Client: The target is the peptidase S24 and S26 domain protein from Thermodesulfobium: MQRTGFPSPARNYEKLDLDFNKLLIDSPSSTFFFKTKRDYKELGLKNGDIIIVDRSKNPKKSVLSVVLLDGRLTIKDTSDIKPETEIFGKITYVIRKL

The starting nanobody, numbered sequentially along its chain, is: QVQLVESGGGLVQAGGSLRLSCAVSGRLSSTDDVGWFRQAPGKEREFVATINWSSGSALYADSVKGRFTISRDTAKNMVFLQMNSLKIEDTALYYCAVDTNEDIFPQDLLLAYDYWGQGTQVTVSS

Folding the sequences together gives this model.
């Protein structure tokens, strides 16, 4: 049975929101993008991964974060850093092109 | 551990050419990038060009493509910026910088570079 008039726009409201900016970015002013330059085998990261970081989020126990060590940014699990280590921000997403 | 000294700035007429030099003190590795940035009065610092120390692969800002050429001399530990067809809009303080981070590369290039020189002034007159 065909619908008269035009296609139903109501079906678009039932779709998953696939606007990746809205999906991935809660706060644009606090969101930063990185790309890894090496593997982090113990963290399950590979060279070339895209890392999305949100500085507005307070990393709690045992999460991946970008941290400042010896004047350089890198990735650590927060369970593996000293309490005085400066945290740049929490990693919210890892994106890998296969 | 890395020190950078820029030279070669000066006053030049529009359409002219100028060559900037950056002397790098310290050891650079295969993953290091050396870049040129600039800051005009009242504006934020902006990317101009970068070169990978090992491969010599270069990347340019759209505003300078075809006019500027970045190069390096690994034997002399130097990086150069050849600036041709200069425009008044190219007037700025030009900085040499090094990205020595072996772990991650931020999309914001100003976050990537951890050692900076003092800058050399380029003034383009009409």
């Amino acid at each position: 049975m065909q619908r008269t008039g035009f296609p139903s726009p109501a079906r678009n409201y039932e779709k998953l929101d696939l606007d990746f900016n809205k999906l991935l970015i809660d706060s644009p002013s606090s969101t930063f993008f990185f790309k890894t330059k090496r593997d982090y085998k113990e963290l399950g990261l590979k060279n070339g991964d895209i890392i999305i970081v949100d500085r507005s989020k307070n990393p709690k126990k045992s999460v991946l974060s970008v941290v400042l060590l010896d004047g350089r940014l890198t990735i650590k699990d927060t369970s593996d850093i000293k309490p005085e280590t400066e945290i740049f921000g929490k990693i919210t997403y890892v994106i890998r092109k296969l | 551990q890395v020190q950078l000294v820029e030279s070669g700035g000066g006053l030049v007429q529009a359409g002219g050419s100028l060559r900037l030099s950056c002397a790098v003190s310290g050891r650079l590795s295969s993953t290091d990038d050396v870049g040129w940035f600039r800051q005009a009065p009242g504006k934020e610092r902006e990317f101009v060009a970068t070169i990978n120390w090992s491969s010599g692969s270069a990347l340019y800002a759209d505003s300078v493509k075809g006019r500027f050429t970045i190069s390096r001399d690994t034997a002399k530990n130097m990086v150069f910026l050849q600036m041709n067809s200069l425009k008044i809009e190219d007037t700025a303080l030009y900085y040499c910088a090094v990205d020595t981070n072996e772990d991650i590369f931020p999309q914001d290039l100003l976050l990537a570079y951890d050692y900076w020189g003092q800058g050399t002034q380029v003034t383009v007159s009409s």

Consultant: All structures and binding effects here are computed predictions, not measurements.

Client: What does L111D do? The binder's Leu111, in CDR3, rests against target Phe32.

Consultant: Computed binding goes down sharply, and the mutant has no reliable pose. A charged carboxylate is probably a poor substitute for leucine beside an aromatic ring.

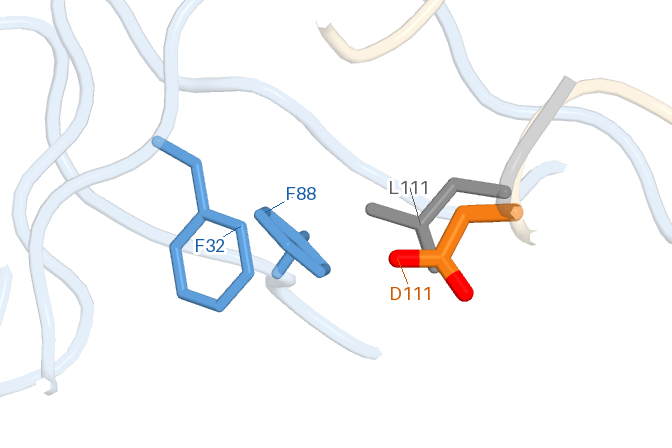
L111D overlaid on the parent's pose near Phe32 and Phe88, with the old side chain gray, the new orange and target residues blue. These views use one predicted model apiece and draw its polar contacts as dashes; the text follows the consensus of the predictions, so the two can differ.

Client: And T100E? Thr100, also in CDR3, hydrogen-bonds to target Arg72.

Consultant: It sends computed binding far down, leaving the placement uncertain. Glutamate could pair with arginine in principle, but may be too long for this spot.

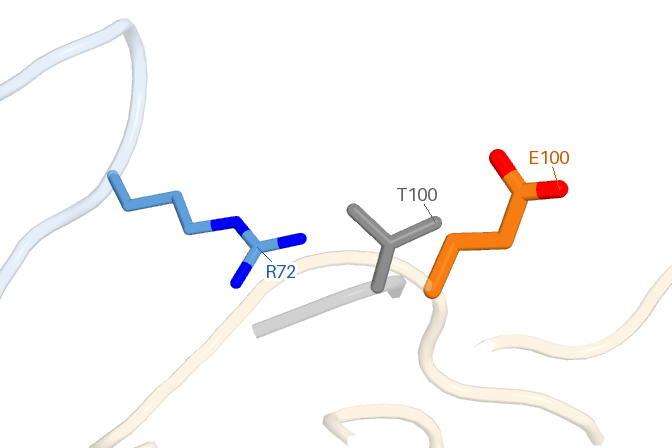
T100E beside target Arg72.

Client: What about E102N? Glu102 only grazes target Lys37 and Arg38.

Consultant: Computed binding goes down, with no dependable pose to inspect. Losing a negative charge near these basic residues might matter, but such faint contacts explain little.

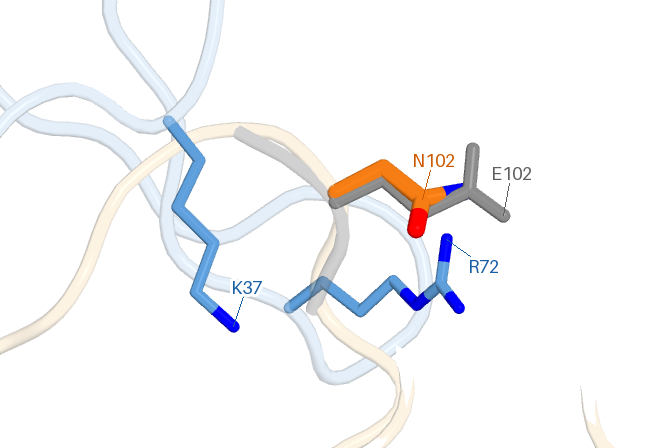
E102N with target Lys37 and Arg72.

Client: Ile104 nestles among target Phe34, Thr36, Tyr40, Val66, Leu73, Thr74 and Ile75. How does I104L fare?

Consultant: Computed binding goes up, and this mutant becomes the parent. Leu104 keeps those neighbors except Tyr40, while the binder's Asp103 now leans against target Arg38. Leucine branches farther from the backbone, which may suit this largely hydrophobic pocket.

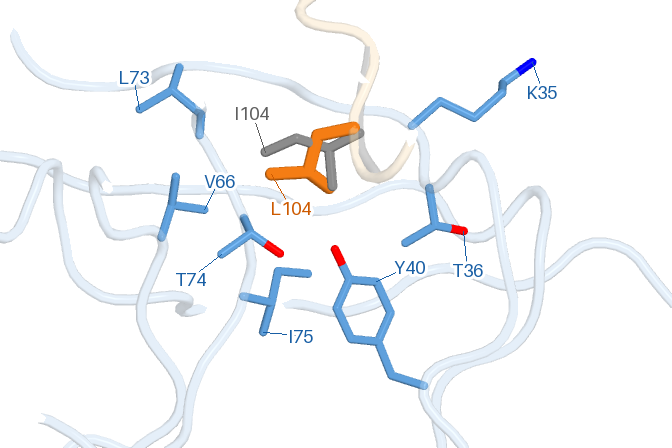
I104L among target Thr36, Tyr40, Val66, Leu73 and Ile75.

Client: What about E102P, P106N and Q107P together? Glu102 brushes target Lys37, Arg38 and Arg72, and Pro106 touches Phe34. Gln107 lies against target Phe33 and shares a backbone hydrogen bond with it.

Consultant: Up goes computed binding, so all three carry forward. Pro102 meets target Arg72, and Asn106 bonds to the Phe33 backbone while touching Phe34. Pro107 has no lasting contact.

Target Lys37 gains a backbone hydrogen bond with the binder's CDR1 Thr31 and a salt bridge with its Asp33, but loses one with Asp99. Binder Phe105 gains contact with target Lys35, and Leu111 leaves target Phe32. The prolines may stiffen CDR3, though no mutation can be credited alone.

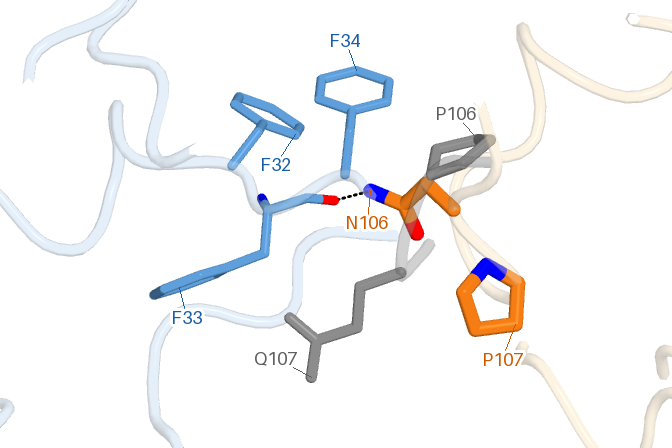
P106N and Q107P beside target Phe32, Phe33 and Phe34.

Client: And D103N, D108S and L110Y? Asp103 makes a salt bridge with target Arg38, a hydrogen bond with Thr74 and a backbone bond with Lys37. Binder Asp108 and Leu110 have no persistent target contacts.

Consultant: Computed binding goes down. Asn103 keeps the Lys37 bond and hydrogen-bonds to target Arg38 and the Leu73 backbone, but the salt bridge and Thr74 bond are gone. Ser108 and Tyr110 stay unengaged. The lost charge at 103 is a plausible cause, though it is not isolated.

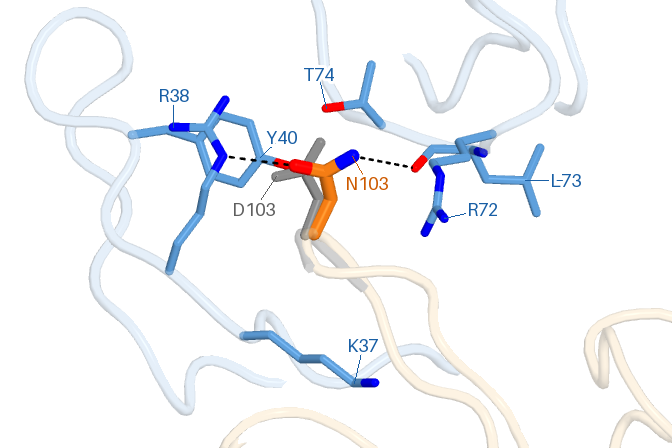
D103N with target Lys37, Arg38, Leu73 and Thr74.

Client: Phe105 lies against target Lys35 and Lys37, with a backbone bond to Lys35. What happens with F105D?

Consultant: There is a large drop in computed binding. Asp105 retains the backbone bond and Lys37 contact, and binder Asp103 gains a backbone bond with target Tyr40, but packing against Lys35 disappears. The lysines' hydrocarbon stems seem to favor a broad ring over an opposite charge.

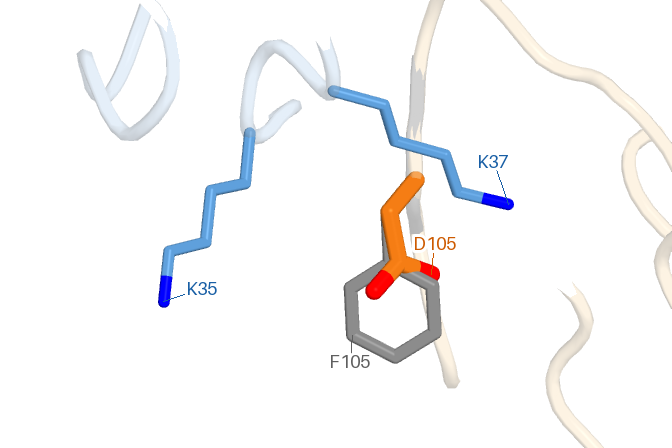
F105D beside target Lys35 and Lys37.

Client: How about L104W, L109R and L111P? Leu104 fills its pocket, Leu109 touches target Phe32, Phe34 and Phe88, and Leu111 now touches target Leu73 and Phe88.

Consultant: Computed binding goes down steeply, and no pose is trustworthy. Tryptophan could crowd the pocket, arginine brings charge to an aromatic patch, and proline may distort the loop. Any of them could be responsible.

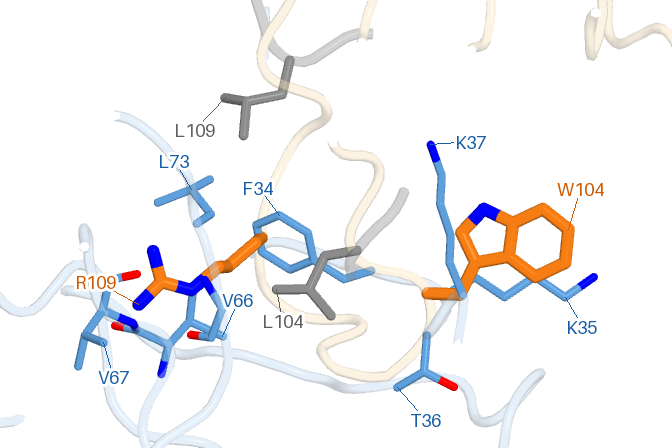
L104W and L109R overlaid on the parent's pose near target Phe34, Thr36, Val66 and Leu73.

Client: And D99Y, N101W and L104T? Asp99 skims target Lys37, Asn101 has backbone-mediated hydrogen bonds with Lys37 and Leu73, and Leu104 is the pocket residue.

Consultant: This mutant takes computed binding far down, without a settled pose. Tryptophan may not fit where asparagine bonds, and threonine is small and polar for the pocket, but their effects cannot be separated from Tyr99's.

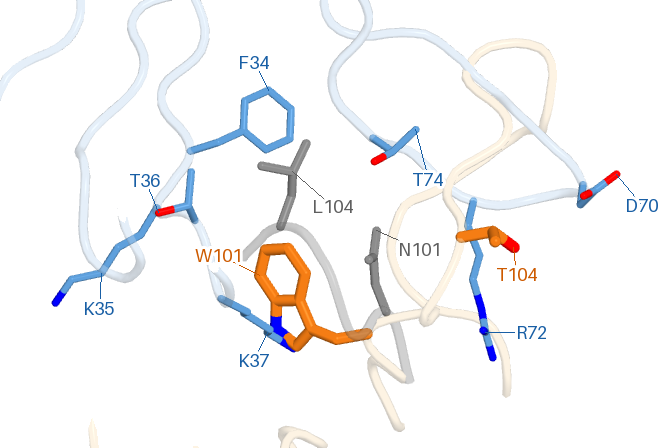
L104T and N101W overlaid on the parent's pose near target Phe34, Thr36, Lys37 and Arg72.

Client: What of N101E, D103M and F105M? Asn101 bonds to target Lys37 and Leu73, Asp103 to Lys37, Arg38 and Thr74, and Phe105 covers Lys35 and Lys37.

Consultant: Computed binding falls a long way, and the binder's position is uncertain. Removing an amide, a salt-bridging carboxylate and a ring together probably disrupts too much of the loop's grip.

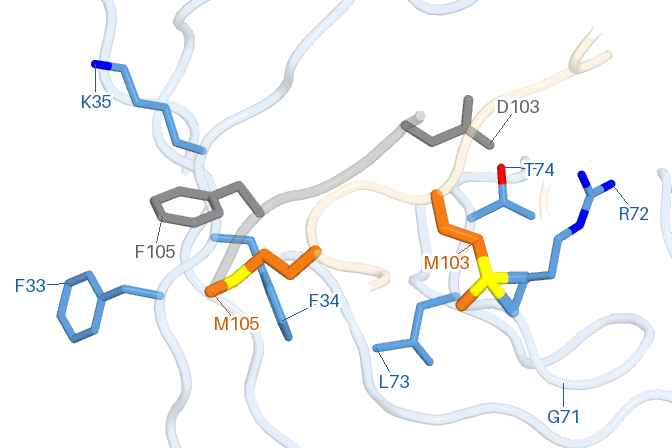
D103M and F105M with target Phe34, Lys35, Arg72 and Thr74.

Client: How does L104V do? Leu104 contacts target Phe34, Thr36, Val66, Leu73, Thr74 and Ile75.

Consultant: Computed binding goes down heavily, with no credible pose. Valine is a carbon smaller than both leucine and isoleucine, so it likely leaves the pocket underfilled.

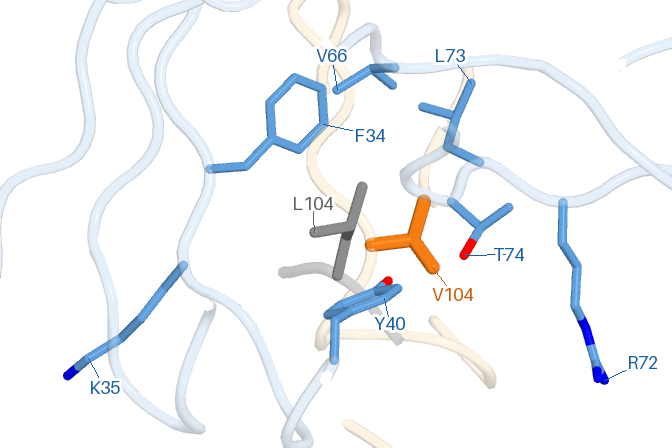
L104V overlaid on the parent's pose among target Phe34, Val66, Leu73 and Thr74.

Client: And N101D alone? Asn101 links target Lys37 and the Leu73 backbone through hydrogen bonds.

Consultant: The result is a steep fall in computed binding and an unresolved pose. Aspartate has a similar shape but lacks the amide's hydrogen-bond donor, which the target's Leu73 carbonyl probably needs.

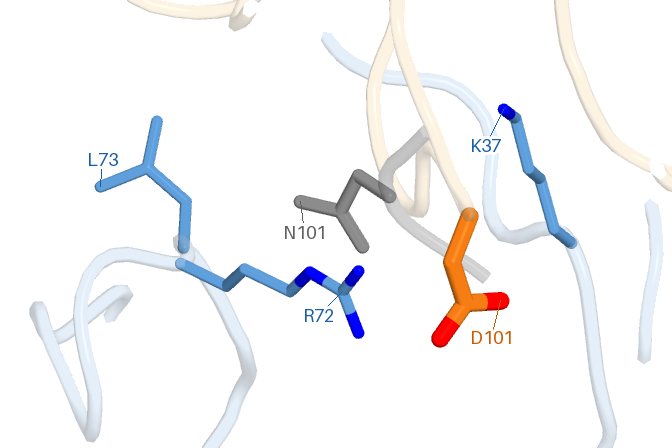
N101D overlaid on the parent's pose near target Lys37, Arg72 and Leu73.

Client: What about D103Q? Asp103 pairs with target Arg38 and hydrogen-bonds to Thr74 and Lys37.

Consultant: Down goes computed binding, by a wide margin, and the pose is unreliable. Glutamine is neutral and longer, so it cannot form the salt bridge and may overshoot Thr74.

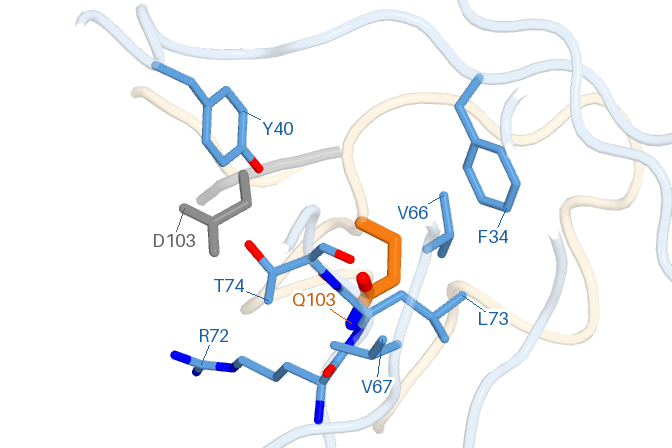
D103Q overlaid on the parent's pose near target Tyr40, Arg72, Leu73 and Thr74.

Client: Asp108 makes no lasting contact with the target. What does D108Y do?

Consultant: Computed binding goes up, making this the new parent. Tyr108 has no stable contact either, although the binder's Asp99 regains its salt bridge with target Lys37. The effect may be indirect, as the contacts at 108 do not explain it.

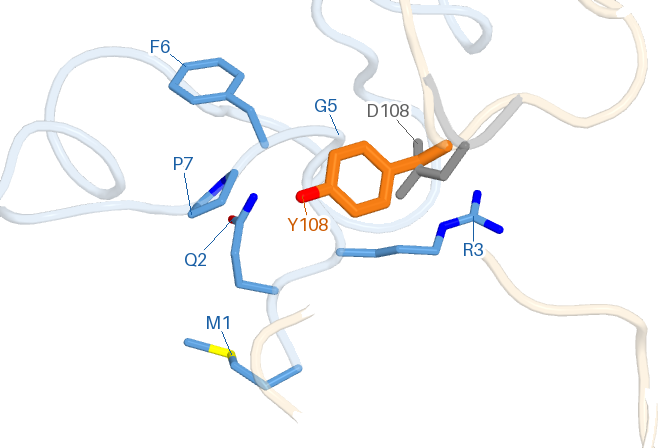
D108Y with target Met1, Arg3, Phe6 and Pro7.

Client: And T31Q, P102Y and N106M? Thr31 has a backbone bond with target Lys37, Pro102 touches Arg72, and Asn106 bonds to the Phe33 backbone and touches Phe34.

Consultant: Computed binding goes down. Gln31 and Tyr102 preserve the old contacts, and binder Asn101 now touches target Arg72. Met106 meets target Phe32 and Phe34 but loses the Phe33 bond. Binder Asp99, Thr100 and Leu109 also let go of target Lys37, Arg72 and Phe32, respectively. The added packing apparently fails to repay these losses, with no single mutation clearly to blame.

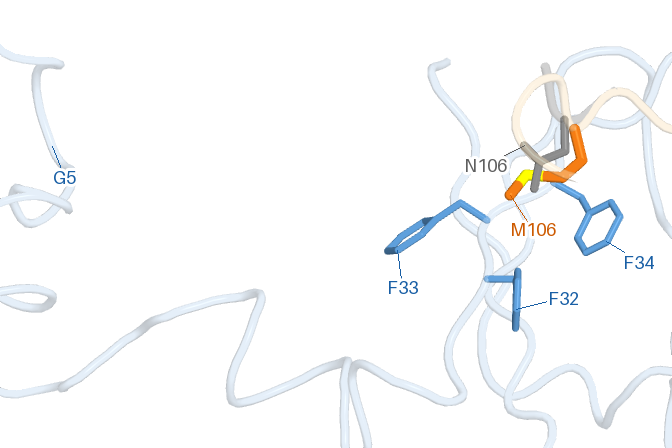
N106M beside target Phe32, Phe33 and Phe34.

Client: Thr100 hydrogen-bonds to target Arg72 in the parent. How does T100D fare?

Consultant: It brings computed binding down. Asp100 forms a salt bridge and a backbone bond with target Arg72, but binder Asp99 loses its bridge to Lys37. Given the glutamate result too, extra negative charge here may unsettle neighboring interactions.

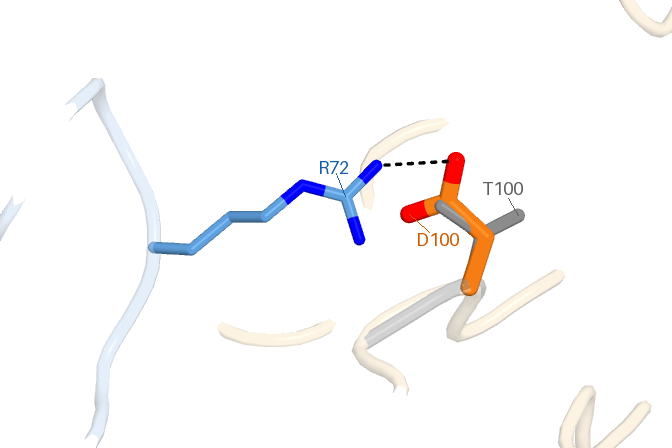
T100D beside target Arg72.

Client: What about D103L? Asp103 bonds to target Lys37, Arg38 and Thr74, and now also touches Tyr40.

Consultant: Computed binding goes down sharply. Leu103 keeps only the backbone bond to target Lys37 and some packing against Arg38. As with the other replacements here, the missing carboxylate is a likely reason.

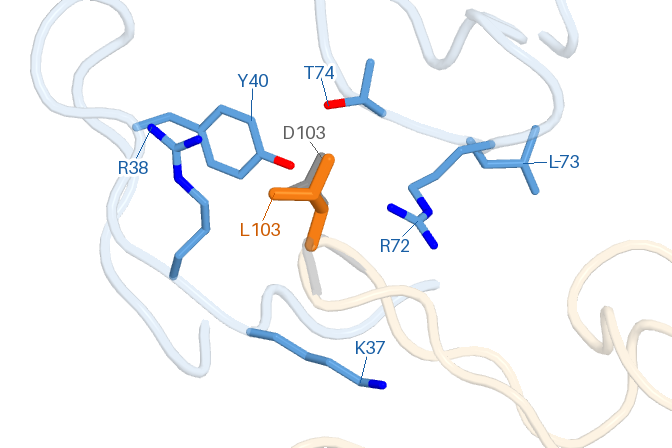
D103L with target Lys37, Arg38, Tyr40 and Thr74.

Client: Which design comes out best overall?

Consultant: The one carrying E102P, I104L, P106N, Q107P and D108Y. Its computed binding is far above the starting nanobody's, and its interface is confidently predicted.

Its sequence is: QVQLVESGGGLVQAGGSLRLSCAVSGRLSSTDDVGWFRQAPGKEREFVATINWSSGSALYADSVKGRFTISRDTAKNMVFLQMNSLKIEDTALYYCAVDTNPDLFNPYLLLAYDYWGQGTQVTVSS

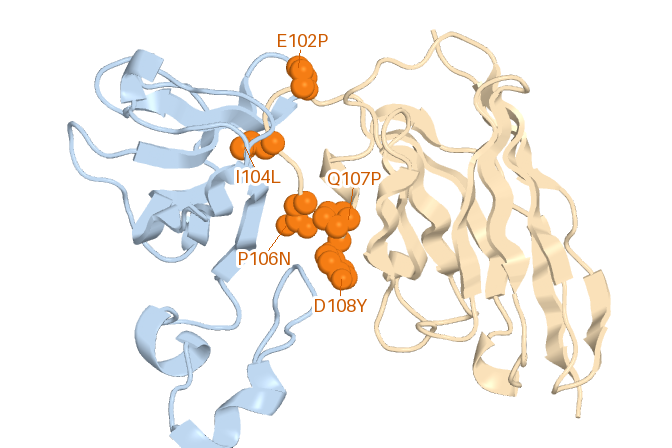
The final complex, with the target pale blue, the binder pale orange and side chains that differ from the start as orange spheres.

Client: What does this target want from a binder?

Consultant: The predictions favor a CDR3 that hydrogen-bonds to the backbone along target Phe33, Lys35 and Lys37, with well-fitted side chains. On the binder, that means leucine at 104 for the pocket, phenylalanine at 105 across the lysine stems, and leucines at 109 and 111 for the hydrophobic patch around target Phe88.

The favored polar residues are Asp103 for target Arg38 and Thr74, Asn101 for the Leu73 backbone, and Thr100 for Arg72. Binder Asp33 and Asp99 pair with target Lys37, and Asp114 with Arg72, though none is tested alone. Pro102, Asn106 and Pro107 are supported as a group, and Tyr108 helps for unclear reasons.

The predictions argue against shrinking the side chain at 104, replacing Asp103, or putting acids at 100, 101, 105 or 111, even where a basic target residue is close by.